Interviewer: The target is a DUF6894 family protein from Methylobacterium: MAVSDPAEIAVGACGKVGKTSMPRRLYRFHCLGGGDAVFDLCGRWLSSIREVRQQADRVALALMIGVSCQDWTMWFVDVRDAAGRLVLMRAFTVVKVA

The starting design is a nanobody, numbered sequentially along its chain: EVKLVESGGGLVQPGGSLRLSCAASGFTVSDYYMAWYRQTPGKQRDLVADIHPGGFTFYGDSVKGRFTISRDNTKNTVYLQMNSLKPEDTAVYYCTAASPNIEAPDDENLSWGQGTQVTVSS

This is the structural model for those sequences.
């Protein structure tokens, strides 16, 4: 079996999403700061706004843990639905470790 | 108090251009999420363009390449440059603003201006 790129799995999972019995919608979780961006090219299928908020926090934490010595004060998660509407914007600085 | 005042709407022929302005008070536009939405009668409000505190911009598919959102921090004003206007761009255009920490997306988390009418017809 061919080895898949672990970084692709960790950053912007592009794969099979959703369960056949669950109503889900596609959301994209972009991380934006200063003059830098990490765009979510694949998105994630989720079924509630609570899941969306939890995923936004997870994305922010994953980036902050993976990049040491970075100033996160001007970084945000920008969450878009499939229509491009802003669903949630979450500052990295208010994300708390559970 | 957050306050948004739109201007620059009007009647224009197809192919024409307009620039909308949104003068803001009560906050600094470079610190906030700023956006333009539009609404035609009987339809939901649609995102036209937005600009984030870091300067990143997003555009609706139907306006991409024709409209440009920008801001002038010295005037605390956000602009929408609309080029190559089409009859389907006819709508009331609204300026909106929000603090960057929007936990749940709903109308209560956005501040809205009164709107400015744009009419594109021959």
């Amino acid at each position: 079996m061919a080895v898949s790129d672990p970084a692709e799995i960790a950053v912007g999972a592009c794969g099979k999403v959703g369960k056949t019995s669950m109503p889900r919608r596609l959301y994209r979780f972009h991380c934006l700061g200063g003059g830098d961006a990490v765009f979510d090219l694949c998105g994630r299928w989720l079924s509630s706004i609570r899941e969306v908020r939890q995923q936004a926090d997870r994305v922010a934490l994953a980036l902050m843990i993976g990049v040491s010595c970075q100033d996160w004060t001007m970084w945000f998660v920008d969450v878009r639905d499939a229509a491009g509407r802003l669903v949630l914007m979450r500052a990295f600085t208010v994300v708390k470790v559970a | 108090e957050v306050k948004l005042v739109e201007s620059g709407g009007g009647l224009v022929q197809p192919g024409g251009s307009l620039r909308l302005s949104c003068a803001a008070s009560g906050f600094t536009v470079s610190d906030y999420y700023m956006a333009w939405y539009r609404q035609t009668p009987g339809k939901q409000r649609d995102l036209v363009a937005d600009i984030h505190p870091g300067g990143f911009t997003f555009y609706g598919d139907s306006v991409k390449g024709r409209f440009t959102i920008s801001r002038d921090n010295t005037k605390n004003t956000v602009y929408l440059q609309m080029n190559s206007l089409k009859p389907e761009d006819t709508a009331v255009y609204y300026c909106t603003a929000a603090s960057p920490n929007i936990e749940a997306p709903d109308d209560e988390n956005l501040s809205w201006g009164q709107g400015t009418q744009v009419t594109v017809s021959s």

How does it sit?

Designer: All the structures and shifts in binding here are computed, not measured. The binder's CDR2 lies against the target's strands. Its D50 forms a salt bridge with target R80, H52 hydrogen-bonds to target D78 and R80, and F56 and F58 cover the patch around target L32. In CDR1, Y33 rests on target L86 and M89. In CDR3, I102 pairs its backbone with target M89, and E103 forms a salt bridge with target R53.

Interviewer: What happens with D50E/P53L/F58Y in CDR2?

Designer: D50 pairs with target R80, binder P53 touches target F76, and F58 covers target H30, L32, D78 and R80. The candidate ranks worse than the start, which remains the parent. It has no reliable pose, and the three changes cannot be judged separately.

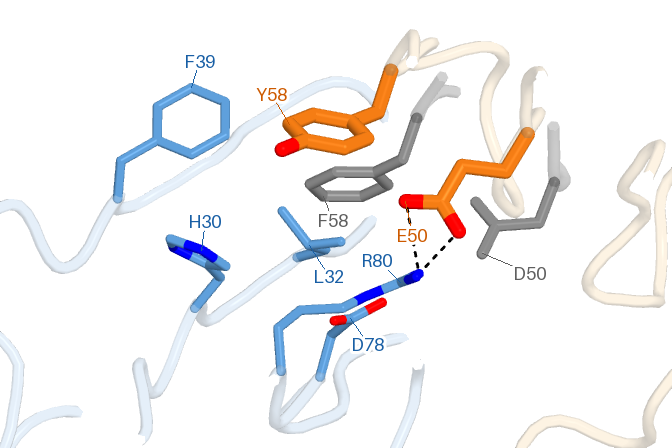
F58Y and D50E, with old side chains in gray, new ones in orange, and target H30, L32, F39, D78 and R80 in blue. Only one of the repeated predictions is pictured each time, with dashes for its possible hydrogen bonds; the text follows the consensus of the predictions, so the two can differ.

Interviewer: How about Y33I/F56K/P105W?

Designer: Y33 lies on target L86 and M89, F56 on target L32 and G35 through A37, and P105 on target V87. Together these changes are predicted to impair binding. No dependable pose emerges. Losing aromatic cover could be responsible, as could the bulky tryptophan.

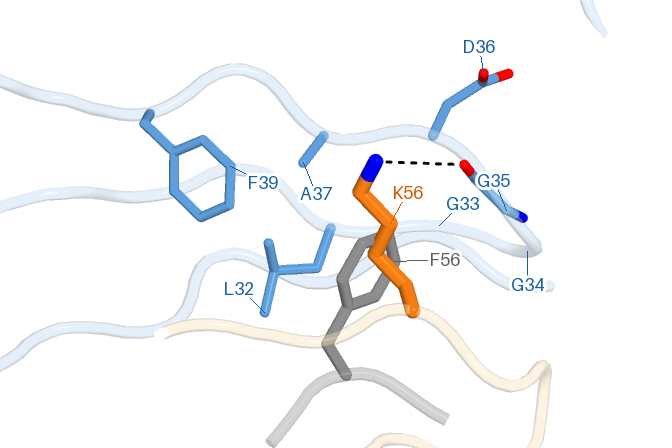
F56K beside target L32, G35, D36, A37 and F39.

Interviewer: And D107E, in CDR3?

Designer: D107 has no lasting contact with the target. The candidate ranks about level with the parent and is not kept. Glutamate finds no steady partner either, while binder H52 loses its hydrogen bond to target R80 and binder P105 leaves target V87.

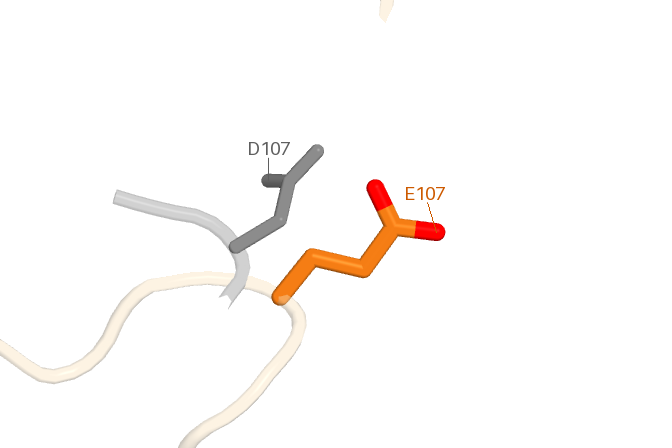
D107E, with no target residue near enough to draw.

Interviewer: What does A104E/P105L/D107E do?

Designer: A104 only grazes target V87, P105 rests against it, and D107 has no regular partner. This candidate ranks far better and becomes the parent. E104 lies against target R53 and L88, with salt bridges to target R53 and R90. L105 contacts target M89 and takes over the backbone pairing from I102. Binder E103 trades its salt bridge for a backbone hydrogen bond with target A91, and binder P53 leaves target F76. CDR3 seems to settle differently along the strand, placing an acid by the arginines, though this candidate alone cannot assign credit.

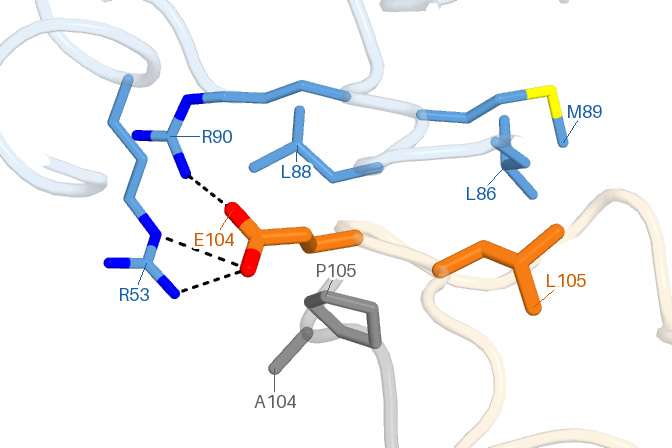
P105L and A104E near target R53, L88, M89 and R90, with the old binder laid onto the new pose.

Interviewer: From that parent, what about H52F?

Designer: H52 touches target L32, D78 and M89 and hydrogen-bonds to target D78 and R80. The change is predicted to impair binding greatly. Phenylalanine contacts target L32, F76 and M89, but its ring has no nitrogens to make those hydrogen bonds. This charged spot probably needs a polar partner.

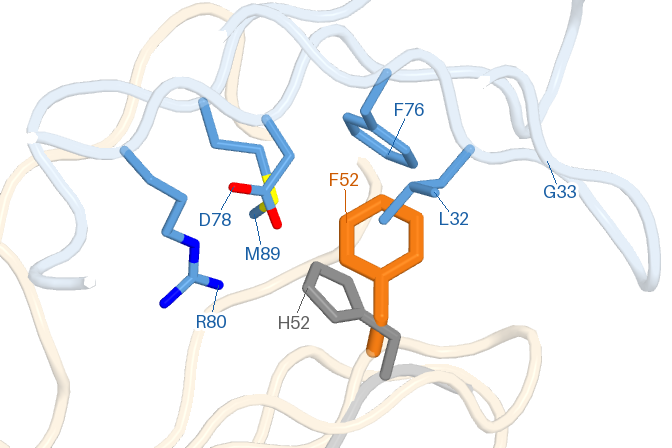
H52F among target L32, F76, D78, R80 and M89.

Interviewer: How does Y33I fare by itself?

Designer: The parent's tyrosine spans target L86 and M89, and replacing it ranks far worse. Isoleucine reaches only M89. Binder L105 picks up target L86, but H52 loses its hydrogen bond to target R80. The large ring may both fill this space and support the neighboring polar contacts.

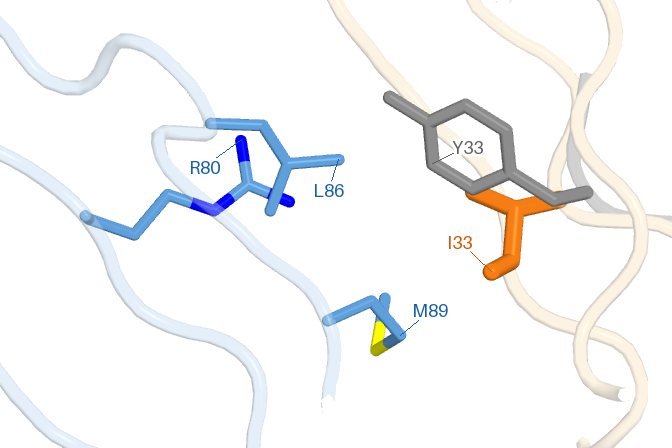
Y33I beside target R80, L86 and M89.

Interviewer: And F58N?

Designer: F58 stretches across target H30, L32, D78 and R80. The candidate ranks worse. Of those, asparagine retains only R80, and binder H52 loses its packing against target D78 and its hydrogen bond to R80. A small amide likely cannot replace that broad, flat cover.

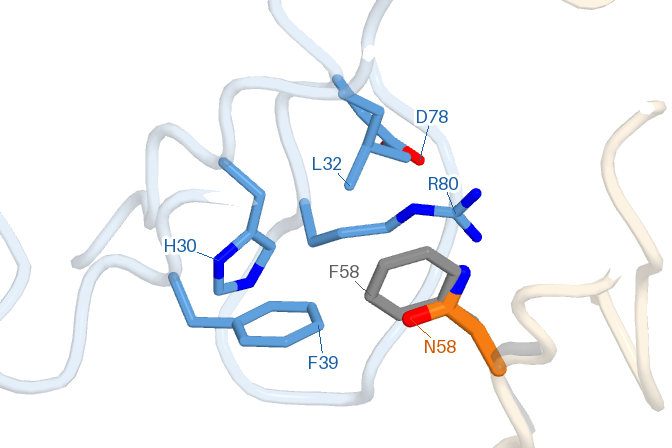
F58N facing target H30, L32, F39, D78 and R80.

Interviewer: What comes of I102V?

Designer: In this parent, I102 just brushes target F76 and A91. The change is predicted to improve binding, so it is carried into a new parent. Valine touches the same residues just as lightly. Elsewhere, binder D106 gains contact with target L88, and binder P100 loses contact with target M74. A smaller side chain may let the loop settle, but the contacts offer no clear explanation.

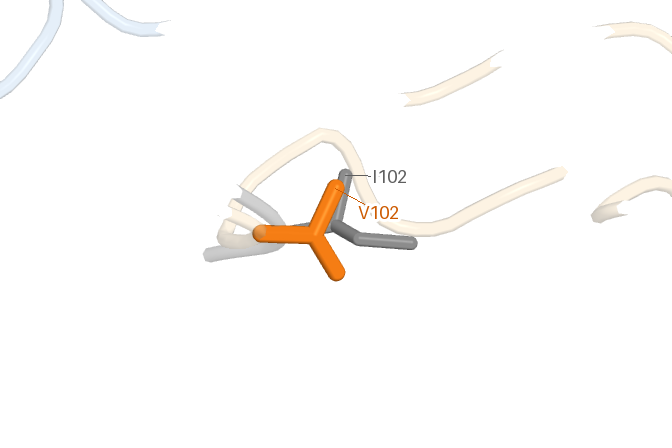
I102V, with no target residue within drawing range.

Interviewer: Suppose position 107 goes back, with E107D?

Designer: E107 makes no persistent contact with the target. The reversal ranks far worse. Aspartate makes none either, so the contacts do not explain it. Since D107E made little difference in the starting design, glutamate's value seems to depend on the altered CDR3.

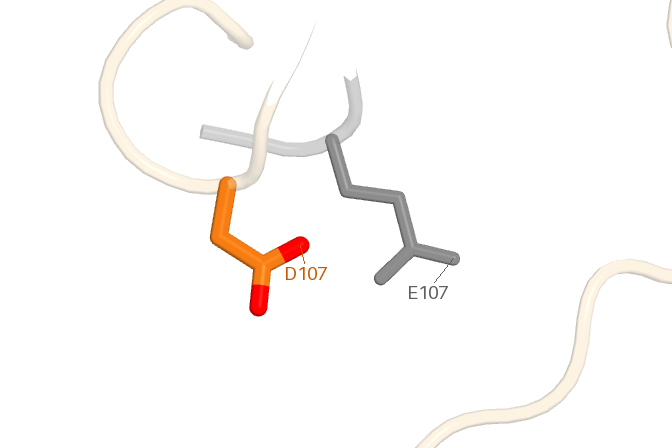
E107D, with the old binder laid onto the new pose and no target residue close enough to show.

Interviewer: What about reversing position 104, with E104A?

Designer: E104 forms salt bridges with target R53 and R90 and leans on target R53 and L88. Alanine is predicted to impair binding severely. It merely skims target V87 and L88, and the backbone bonds from binder E103 to target A91 and from framework D61 to target A83 disappear. This isolates E104 as important, probably as an anchor for the loop.

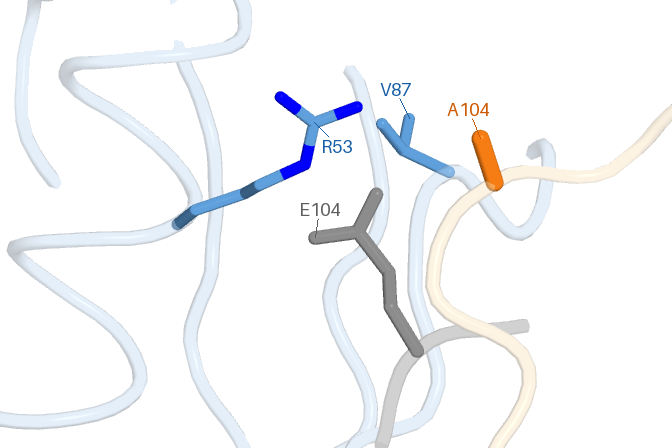
E104A near target R53 and V87, with the old binder laid onto the new pose.

Interviewer: And E104D?

Designer: This shortens the side chain that meets target R53, L88 and R90, and the candidate ranks far worse. Aspartate keeps the salt bridges but loses the packing against R53 and L88, and binder D106 also leaves L88. Charge alone is apparently not enough, and glutamate's extra methylene may supply the necessary reach and surface.

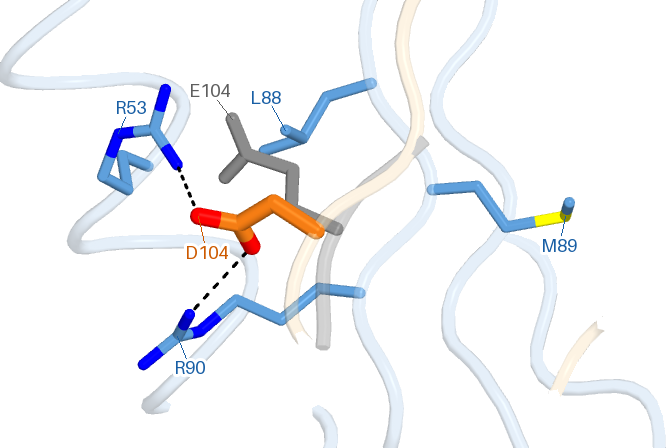
E104D beside target R53, L88, M89 and R90.

Interviewer: How does V102A compare with the parent?

Designer: V102 has only glancing contact with target F76 and A91. Alanine ranks worse, with the same faint contacts, so they leave the result unexplained. With valine ahead of both isoleucine and alanine, an intermediate size may suit the loop's shape.

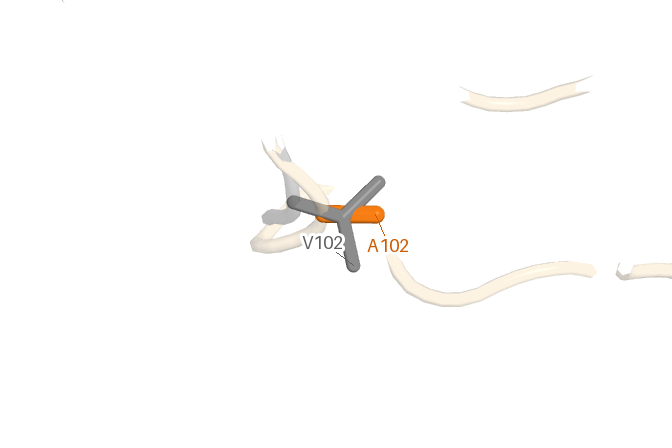
V102A, with no target residue close enough to appear.

Interviewer: What does D50I do?

Designer: D50 holds the salt bridge to target R80. The change is predicted to impair binding sharply, and the binder can no longer be placed with confidence. Isoleucine probably leaves the arginine's charge without its partner at the interface.

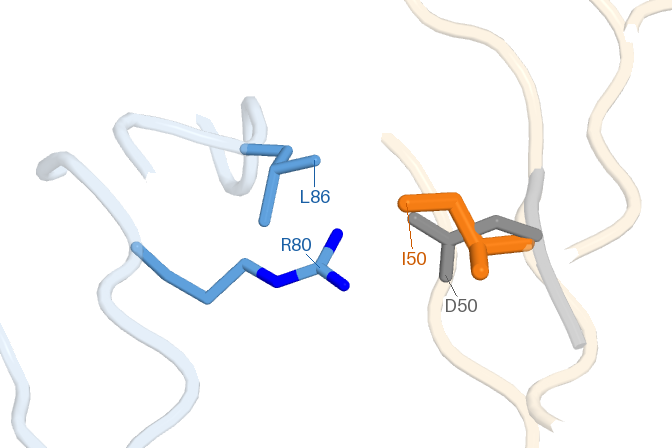
D50I near target R80 and L86, with the variant laid onto the earlier design's pose.

Interviewer: What happens with E104Y?

Designer: The parent's glutamate engages target R53, L88 and R90. Tyrosine ranks worse. It lies against those same residues and hydrogen-bonds to target D57, but the salt bridges go, as do the binder's backbone bonds to target A83 and A91. The setback is smaller than with alanine or aspartate, suggesting that reach and packing count for much here and work best with a negative charge.

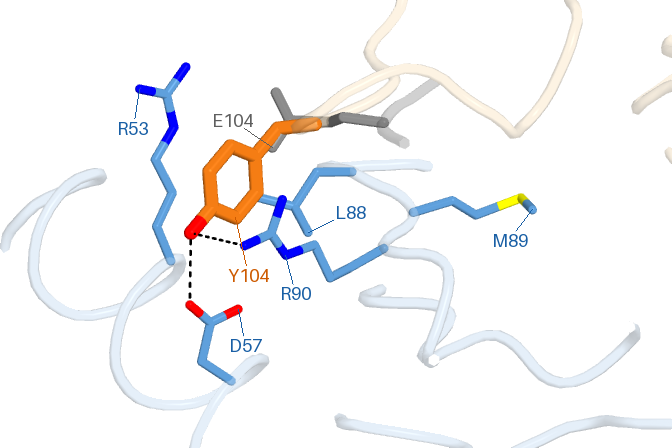
E104Y among target R53, D57, L88, M89 and R90.

Interviewer: And P53F/S99D/V102I?

Designer: Binder P53 and S99 have no stable contacts in this parent, while V102 grazes target F76 and A91. The combination is predicted to impair binding. F53 reaches target F76, D99 finds no steady partner, I102 stays peripheral, and binder D106 loses target L88. Undoing I102V could account for the drop, so the other changes cannot be judged individually.

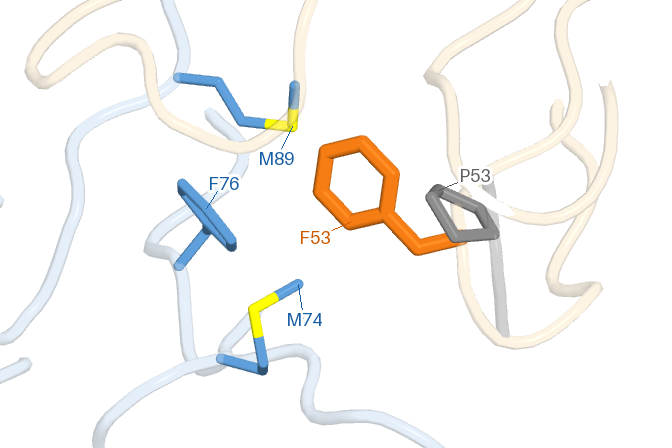
P53F beside target M74, F76 and M89.

Interviewer: What about Y33G?

Designer: Y33 still covers target L86 and M89. Glycine ranks far worse and yields no trustworthy pose. Removing the side chain likely leaves a gap and may loosen CDR1, which fits the isoleucine result in pointing to a need for the ring.

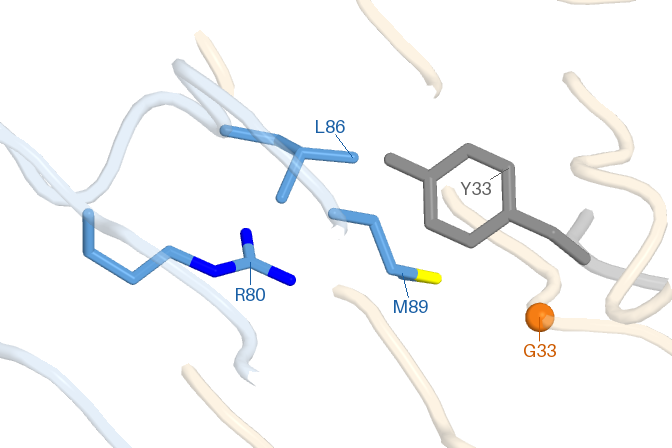
Y33G near target R80, L86 and M89.

Interviewer: Which design comes out best overall?

Designer: The one carrying I102V/A104E/P105L/D107E: EVKLVESGGGLVQPGGSLRLSCAASGFTVSDYYMAWYRQTPGKQRDLVADIHPGGFTFYGDSVKGRFTISRDNTKNTVYLQMNSLKPEDTAVYYCTAASPNVEELDEENLSWGQGTQVTVSS

It ranks far better than the start, with moderate confidence in its predicted interface.

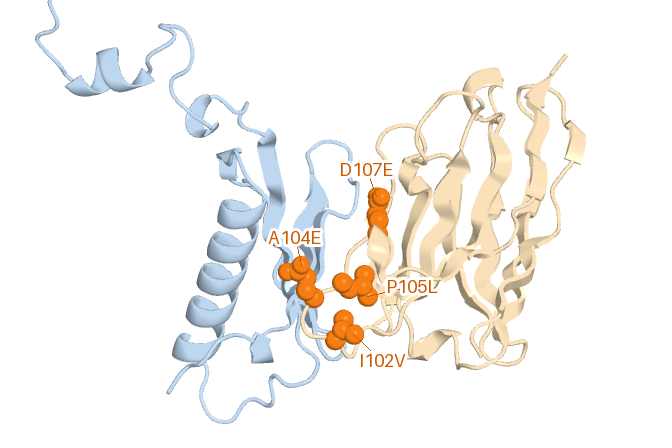
The whole final complex, with the target pale blue, the binder pale orange, and the side chains that differ from the start as orange spheres.

Interviewer: So what does this target want from a binder?

Designer: The predictions favor polar partners for its charged center, with aromatic cover around them. That means aspartate at binder position 50 for target R80, and histidine at 52 for target D78 and R80. Around these, binder Y33 covers target L86 and M89, while binder F56 and F58 cover the patch at target L32, although F56 is never changed alone. The framework adds a salt bridge from D46 to target R85 and a backbone bond from D61 to target A83.

In CDR3, they favor backbone pairing from E103 and L105 to target A91 and M89, though leucine's own contribution is not isolated. Binder position 104 does best with glutamate, which is long enough to lie against target L88 while bridging target R53 and R90. Valine at 102 and glutamate at 107 are also preferred in this loop, despite little direct contact.

The changes to avoid, by these predictions, are nonpolar replacements at binder 50 or 52, loss of the rings at 33 or 58, a shorter or uncharged side chain at 104, and further trimming at 102 or 107.